Engineer: What surface does the binder cover on this target, a LuxR-family regulatory protein from Streptomyces?
Target: MLLGRQGDPAGAARMMASFARRSGPFPVARHLGLRLVADAAREDGWGEPVAWLRTAEEFFYGAGVQPVSAACRAALRQAGESVGQHRGGWDRIPSPLRTSGVTPREYEVFVLLPERPGNQQIARRLSISPRTVEKHMASLLNKTGRADRAALCEFAAECATEPA
Starting binder, an 87-residue minibinder: HMSRRDLLREILRLVLEIFSGSSHNDEAYDEFADDVLDNYDPSSDPSYGPFSPEILELVQEIFHVIQGMDEEELKFLIRLTKELVNK

Backbone model:
Amino acid sequence: MLLGRQGDPAGAARMMASFARRSGPFPVARHLGLRLVADAAREDGWGEPVAWLRTAEEFFYGAGVQPVSAACRAALRQAGESVGQHRGGWDRIPSPLRTSGVTPREYEVFVLLPERPGNQQIARRLSISPRTVEKHMASLLNKTGRADRAALCEFAAECATEPA
Amino acid sequence: HMSRRDLLREILRLVLEIFSGSSHNDEAYDEFADDVLDNYDPSSDPSYGPFSPEILELVQEIFHVIQGMDEEELKFLIRLTKELVNK
């Protein structure tokens, strides 16, 4: 065919299947894949683009990646969907931590620290990899200004005993 | 004509643009992509460049995924990603 391709639903689905297989252990990559293909899939009438956009939006909202979560919400609105609001994630983070940039995912790690758990224990409880826990710990140390893990755990314990 | 390194760099740069929501930091995106390709782990330096720790983690995951892709897959991913950036 000399016209070239104006859309290739079978090729796009095949490449997305390949990407999905490779990104299985990498939740960020998986959810990015959902965002990347959703517009084409909606326009071409295949897959589940609305469900994909909702899944990606929820993930990136919790990770604090606002440009992507906002883009997902915009794409949902363009598709005629109502867009719910996340009221339990950022609102639960105490103001000093939120002002320092602590995200909902980092805060989930933070609230476990009074128990002084190991990284593998945290990873199992939050269903994330130990590598991801290490990255969240490093980010928490930087954002809270604590020198080491012991100081961070002590700070978290102090925060857990305060009423507000 | 584009080397494998060039393809990987372009994907990383485009992903940074999408995640940051801005296209005006192209030099910082290229520099970061090159550092990742040279095996620098930017998550060990939370103050690295203009990027948040969350964006740094995202790009590292994408890098791990695309390292396993062949040239045809990389070119397709670049095209798909450019379409999103140009909207």
């Amino acid at each position: 065919m000399l016209l070239g391709r104006q859309g290739d639903p079978a090729g796009a689905a095949r490449m997305m299947a390949s990407f999905a297989r490779r990104s299985g252990p990498f939740p960020v990559a998986r959810h990015l894949g959902l965002r990347l293909v959703a517009d084409a899939a909606r326009e071409d009438g295949w897959g589940e683009p609305v469900a994909w956009l909702r899944t990606a939006e929820e993930f990136f909202y919790g990770a604090g990646v606002q440009p992507v979560s906002a883009a997902c919400r915009a794409a949902l609105r363009q598709a005629g969907e109502s867009v719910g609001q996340h009221r339990g994630g950022w609102d639960r983070i105490p103001s000093p931590l939120r002002t320092s940039g602590v995200t909902p995912r980092e805060y989930e790690v933070f609230v476990l620290l009074p128990e002084r758990p190991g990284n593998q224990q945290i990873a199992r409880r939050l269903s994330i990899s130990p590598r991801t826990v290490e990255k969240h710990m490093a980010s928490l140390l930087n954002k809270t200004g604590r020198a080491d893990r012991a100081a961070l755990c002590e700070f978290a314990a102090e925060c857990a005993t305060e009423p507000a | 004509h584009m080397s494998r390194r060039d393809l990987l760099r372009e994907i990383l740069r485009l992903v940074l643009e999408i995640f940051s929501g801005s296209s005006h930091n192209d030099e910082a995106y290229d520099e970061f992509a090159d550092d990742v390709l040279d095996n620098y782990d930017p998550s060990s330096d939370p103050s690295y460049g203009p990027f948040s720790p969350e964006i740094l983690e995202l790009v590292q995951e994408i890098f791990h995924v695309i390292q396993g892709m062949d040239e045809e897959e990389l070119k397709f991913l670049i095209r798909l990603t450019k379409e999103l950036v140009n909207k």

Analyst: A largely helical, hydrophobic patch formed by the target's Met15, Phe19, Phe26, Val28, Leu32 and Leu36, with charged residues around it. Binder helices 1, 3 and 4 lie against it. Every structure and outcome here is a computer prediction, not a measurement.

Engineer: Is the binder's L84V variant predicted to bind more strongly?

Analyst: Yes, it appears to, and becomes the parent sequence, the best so far. On helix 4, Leu84 touches target Arg35 and Leu36, while Val84 keeps only Leu36. A shorter hydrophobic side chain may fit more easily, though the contacts show no gain.

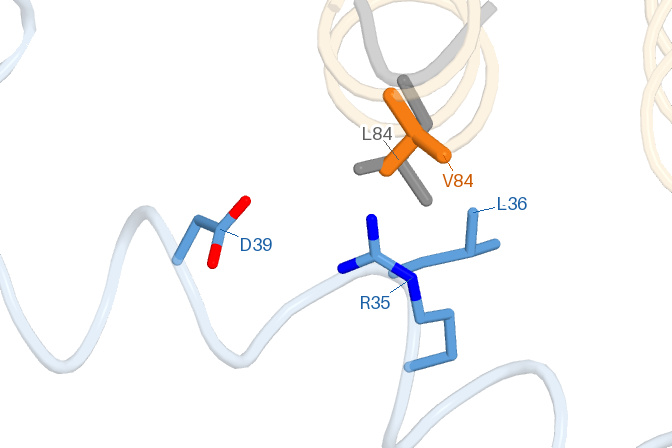
L84V beside target Arg35, Leu36 and Asp39, with the old side chain gray, the new orange and target residues blue. Here and below, any dashes link polar atoms that lie close in one sampled model; the text follows the consensus of the predictions, so the two can differ.

Engineer: Do E61S, I62Y and F76L together make the binder less effective?

Analyst: Yes, far less in the prediction, with no reliable placement. In the parent sequence, Glu61 hydrogen-bonds to the backbone of target Val28 and Ala29, Ile62 rests against both, and Phe76 meets target Ala12 and Met15. Serine may be too short or tyrosine too bulky, but neither is tested alone.

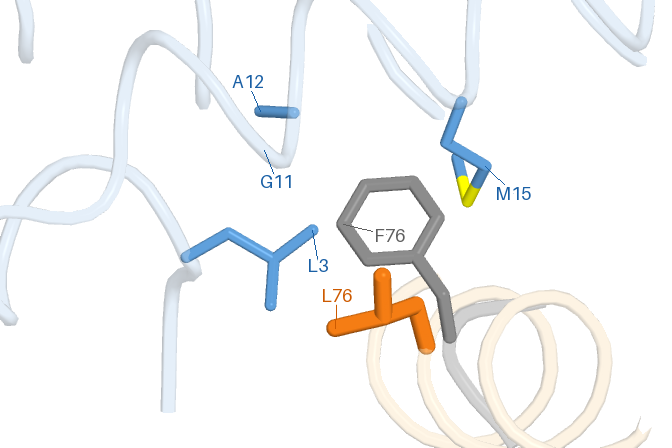
F76L near target Gly11, Ala12 and Met15.

Engineer: Is the variant with E61K, E73G and L77V worth pursuing?

Analyst: No, it is predicted to bind far worse and finds no convincing position. Lysine cannot accept Glu61's backbone hydrogen bonds, glycine removes Glu73's links to target Ser18 and Arg22, and valine shortens the side chain touching target Phe19. Any could contribute.

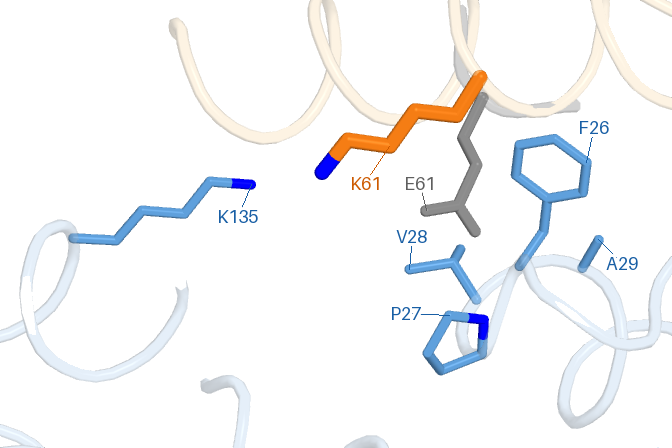
E61K laid onto the earlier pose, near target Phe26, Val28 and Ala29.

Engineer: Say whether F19Y, E61Q and L77F together raise binding.

Analyst: They do, as modelled, and all enter the parent sequence. On helix 1, Tyr19 keeps the old phenylalanine's contacts with target Val28, Phe60 and Val65, losing Leu32 and Val68. Gln61's amide preserves the backbone hydrogen bonds without a charge, and Phe77 still touches target Phe19. The credit cannot be divided.

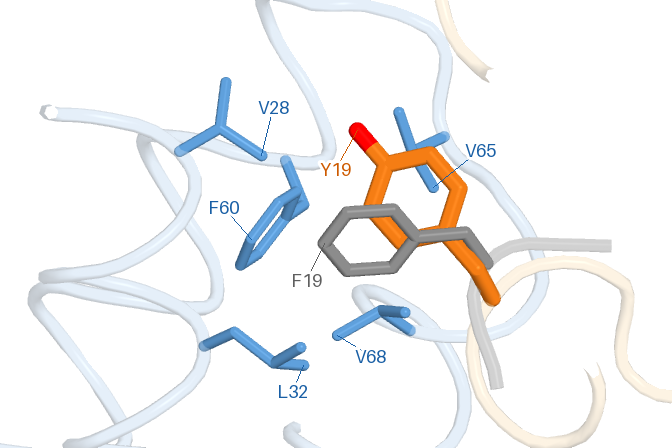
F19Y among target Val28, Leu32, Phe60, Val65 and Val68.

Engineer: Is Y19L predicted to bind more strongly?

Analyst: No, it appears much weaker, so Tyr19 stays. Leucine loses target Val28 and Phe60 and only grazes Val65, Pro67 and Val68. This hydrophobic patch seems to need an aromatic ring's reach and broad face.

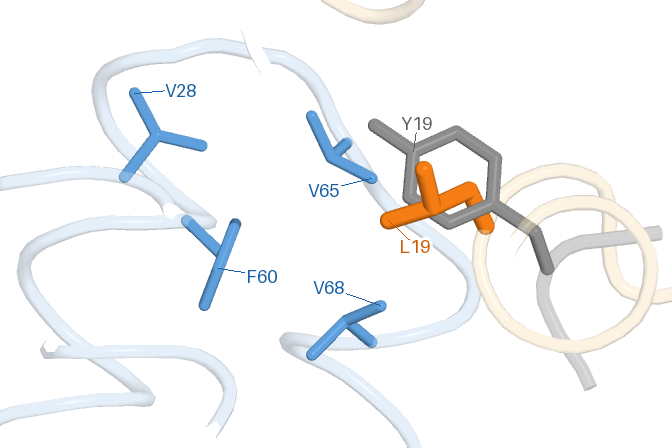
Y19L beside target Val28, Phe60, Val65 and Val68.

Engineer: Do F76I and F77L make the binder less effective?

Analyst: No, more effective by prediction, and both carry forward. Ile76 trades target Ala12 for Gly11 while keeping Met15. The restored Leu77 keeps target Phe19 and adds Met15, which binder Met69 now touches too. Two aliphatic side chains may settle around that methionine better than two rings.

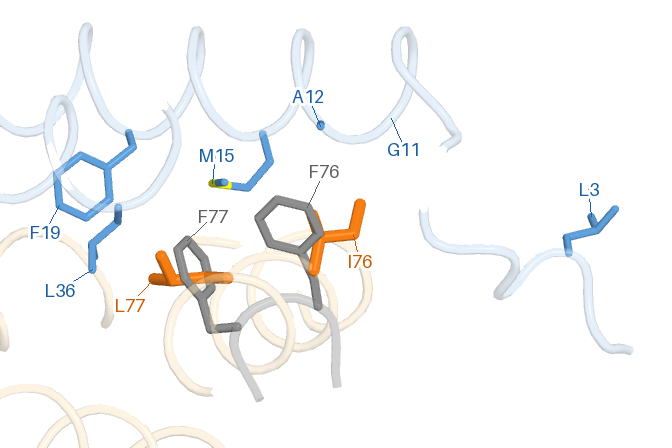
F76I and F77L near target Gly11, Met15 and Phe19.

Engineer: Is E72D worth pursuing?

Analyst: Not for binding, which is predicted to be about the same, so this step is dropped. Neither acid makes a lasting target contact from this helix 4 position.

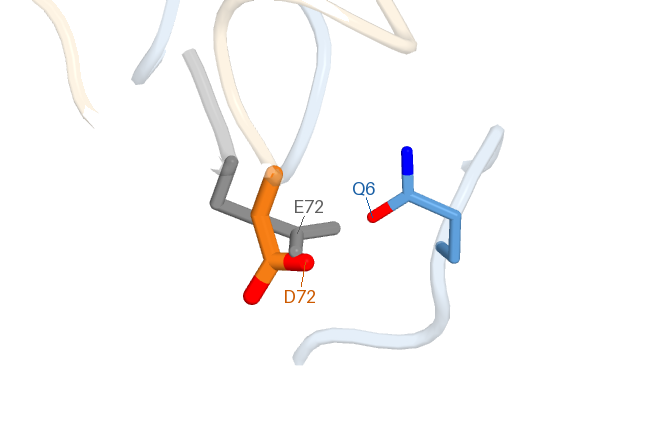
E72D with target Gln6.

Engineer: Say whether S43T with E57P raises binding.

Analyst: It doesn't; predicted binding falls sharply, leaving no dependable pose. Ser43 sits in a loop without a regular target contact, whereas Glu57 lies against target Lys135. Proline could disrupt helix 3, making it the likelier cause, though the two are not separated.

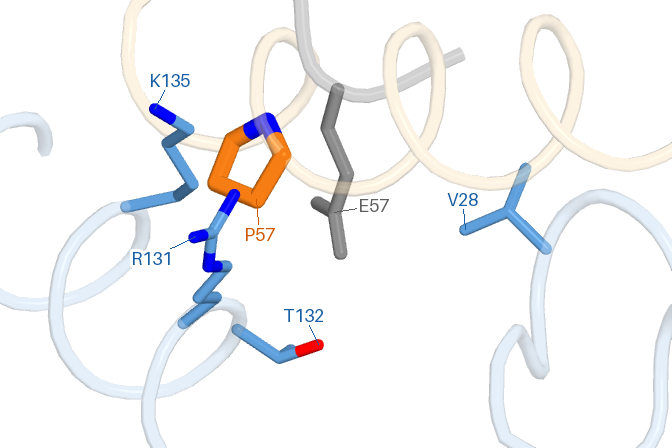
E57P laid onto the earlier pose, near target Val28 and Lys135.

Engineer: Is M69L predicted to bind more strongly?

Analyst: No, it appears comparable, and Met69 stays. This loop residue keeps target Phe19 while exchanging Met15 for Ser18, so either hydrophobic side chain seems adequate.

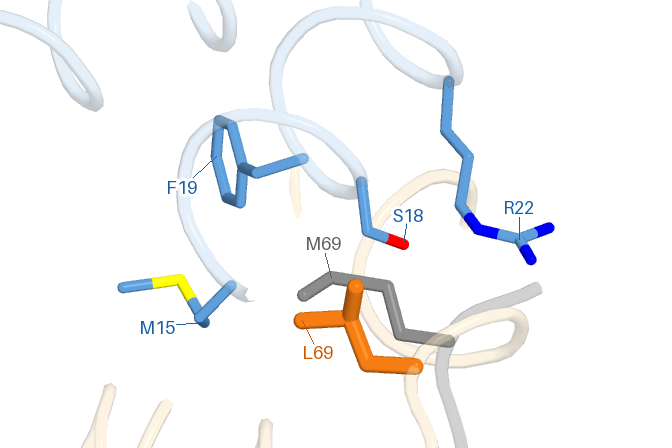
M69L near target Met15, Ser18 and Phe19.

Engineer: Do I62M and E83R make the binder less effective?

Analyst: No, about equally effective as computed, and neither is kept. Met62 moves from target Ala29 to Phe19 and Leu32. Glu83 only brushes target Gln6, while Arg83 forms salt bridges with Glu43 and Asp44. Binder Tyr19 trades its usual partners for target Leu32 and Pro67, perhaps offsetting any gain.

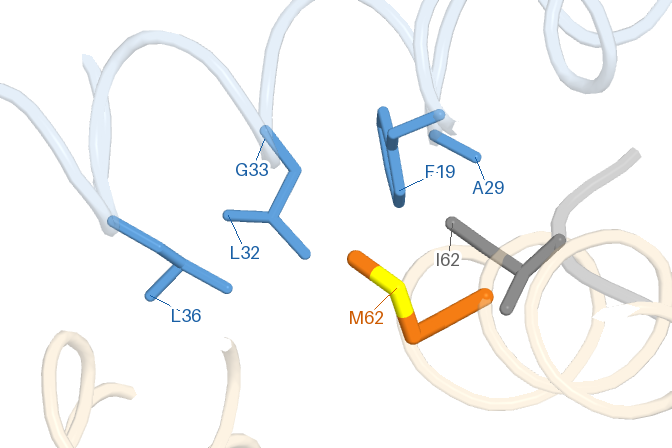
I62M near target Phe19, Ala29 and Leu32.

Engineer: Is E83R alone worth pursuing?

Analyst: Not for predicted binding, which is essentially unchanged, so Glu83 stays. Arginine again pairs with target Glu43 and Asp44 and touches Ala40, while binder Tyr19 loses target Val28. Salt bridges at the rim may add little because water competes for the charges.

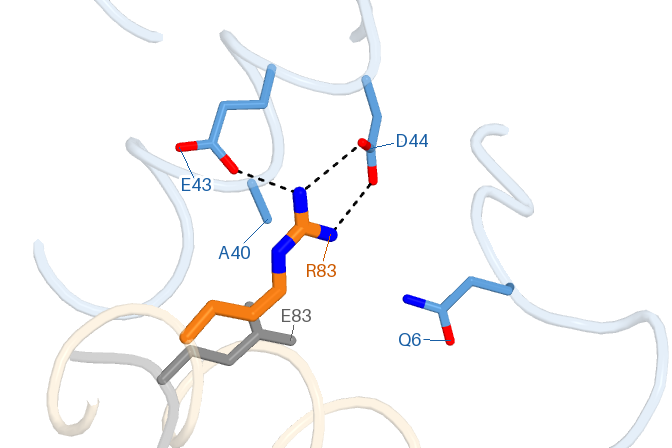
E83R near target Ala40, Glu43 and Asp44.

Engineer: Say whether H64Q raises binding.

Analyst: It doesn't; predicted binding is flat, and His64 remains. Both residues lean from helix 3 onto target Phe26, so that contact seems not to require a ring.

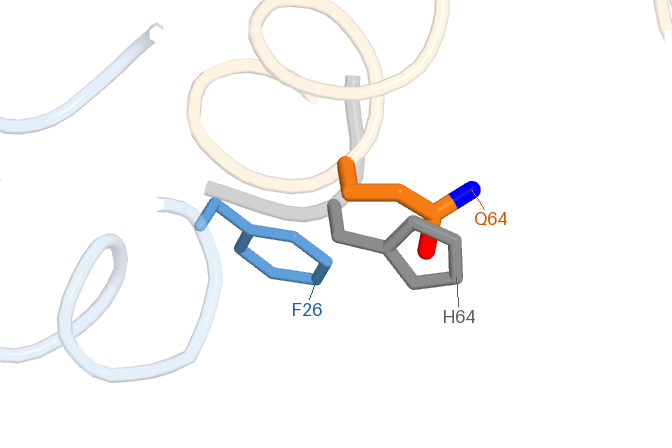
H64Q beside target Phe26.

Engineer: Is T81V predicted to bind more strongly?

Analyst: No, it appears far weaker. Both side chains touch target Leu36, but the binder shifts: its Val15 loses target Leu32, and its Tyr19 loses target Val28 and Phe60. The contacts don't explain why replacing a hydroxyl with a methyl moves so much. Thr81 stays.

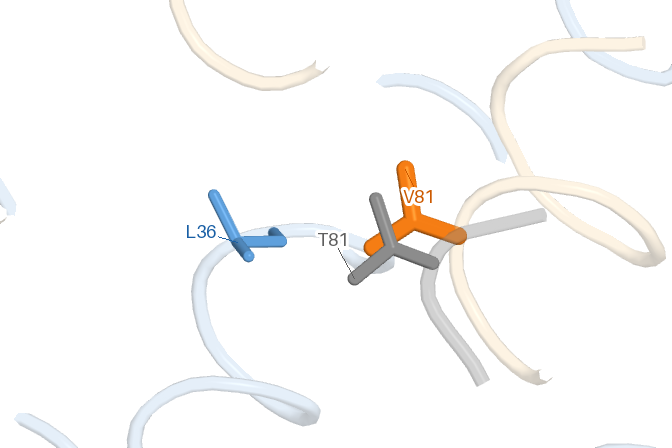
T81V beside target Leu36, with the old binder laid onto the new pose.

Engineer: Does V65Y make the binder less effective?

Analyst: Yes, much less in the prediction, which cannot place it confidently. Binder Val65, on helix 3, nestles against target Phe19, Arg22 and Ser23, where tyrosine probably has no room.

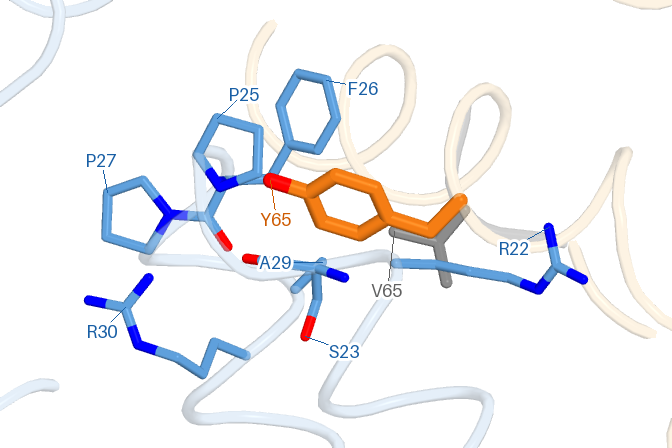
V65Y laid onto the earlier pose, near target Arg22, Ser23 and Phe26.

Engineer: Is the variant with G21E, E83R and K87S worth pursuing?

Analyst: Not for binding; the prediction is about level, and the parent sequence stands. Glu21 loses glycine's faint touch on target Pro67, Arg83 makes its salt bridges, and Ser87 replaces lysine's salt bridge to target Asp39 with a hydrogen bond. The binder shifts and its Tyr19 changes partners, so gains and losses may cancel.

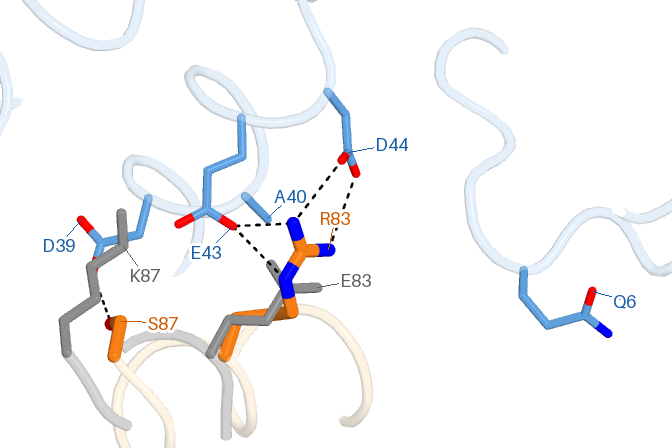
E83R and K87S near target Asp39, Glu43 and Asp44.

Engineer: Say whether H64Q with L77F raises binding.

Analyst: It doesn't; it lowers predicted binding greatly. Gln64 keeps target Phe26. Phe77 adds target Leu36 to Met15 and Phe19, but binder Met69 loses target Phe19. Since H64Q alone is neutral, suspicion falls on Phe77. That ring appears in an earlier improvement, alongside Phe76, so its fit probably depends on its neighbors.

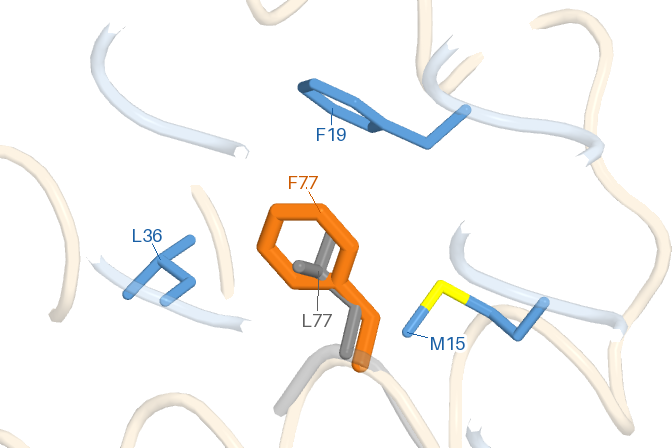
L77F near target Met15, Phe19 and Leu36.

Engineer: Is the variant with V65W, R79N and T81A predicted to bind more strongly?

Analyst: No, it appears far weaker, with no settled pose. Binder Arg79 has no regular target contact, but Thr81 meets target Leu36, and tryptophan enters the site that seems too tight for tyrosine. Crowding is plausible, though no mutation here is isolated.

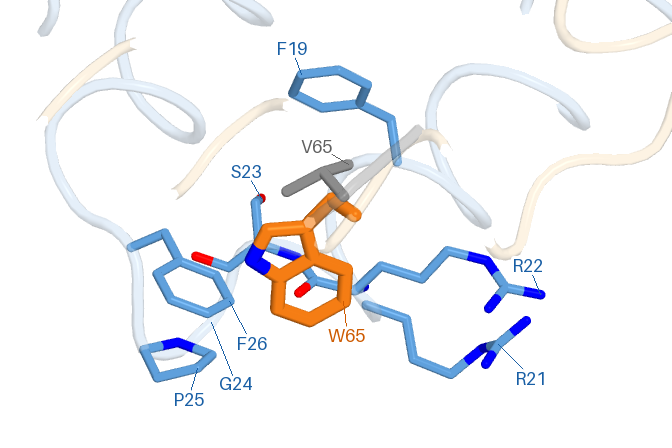
V65W laid onto the earlier pose, near target Phe19, Arg22 and Ser23.

Engineer: Does D45S make the binder less effective?

Analyst: No, it is predicted to be about equally effective, and Asp45 stays. Neither residue holds a target contact from this loop.

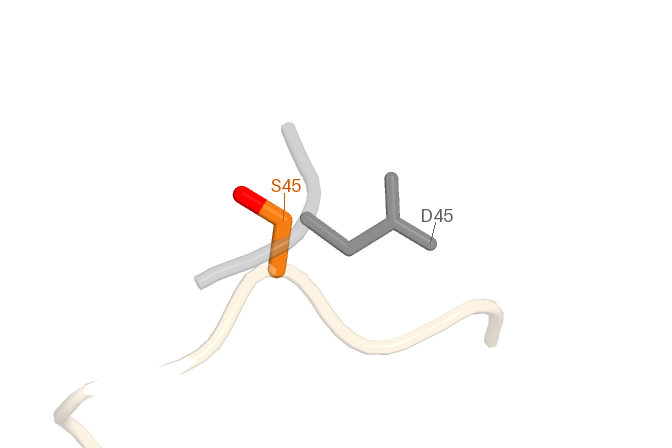
D45S, with no target residue close enough to draw.

Engineer: Which design comes out best?

Analyst: The one carrying L84V, F19Y, E61Q and F76I, with Leu77 back as it began. It is predicted to bind far better than the start, with a confidently modelled interface.
Final binder: HMSRRDLLREILRLVLEIYSGSSHNDEAYDEFADDVLDNYDPSSDPSYGPFSPEILELVQQIFHVIQGMDEEELKILIRLTKEVVNK

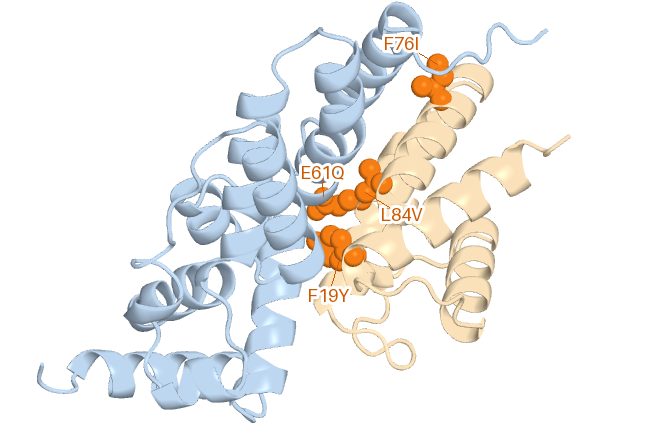
The final complex, with the target pale blue, the binder pale orange and side chains that differ from the start as orange spheres.

Engineer: What does this target want from a binder?

Analyst: The predictions favor an aromatic residue at binder position 19, against target Val28, Phe60 and Val65. On helix 3, they favor a hydrogen-bond acceptor such as Gln61 facing the backbone of target Val28 and Ala29, and a compact Val65 against target Phe19, Arg22 and Ser23. On helix 4, they favor aliphatic Ile76 and Leu77 around target Met15, with Thr81 and Val84 on target Leu36.

Binder positions 45, 64, 69, 72 and 83 tolerate the substitutions tried, and extra salt bridges at the rim bring no predicted gain. Avoid leucine at 19, large rings at 65 and valine at 81, and probably also proline in helix 3 and Phe77 beside Ile76.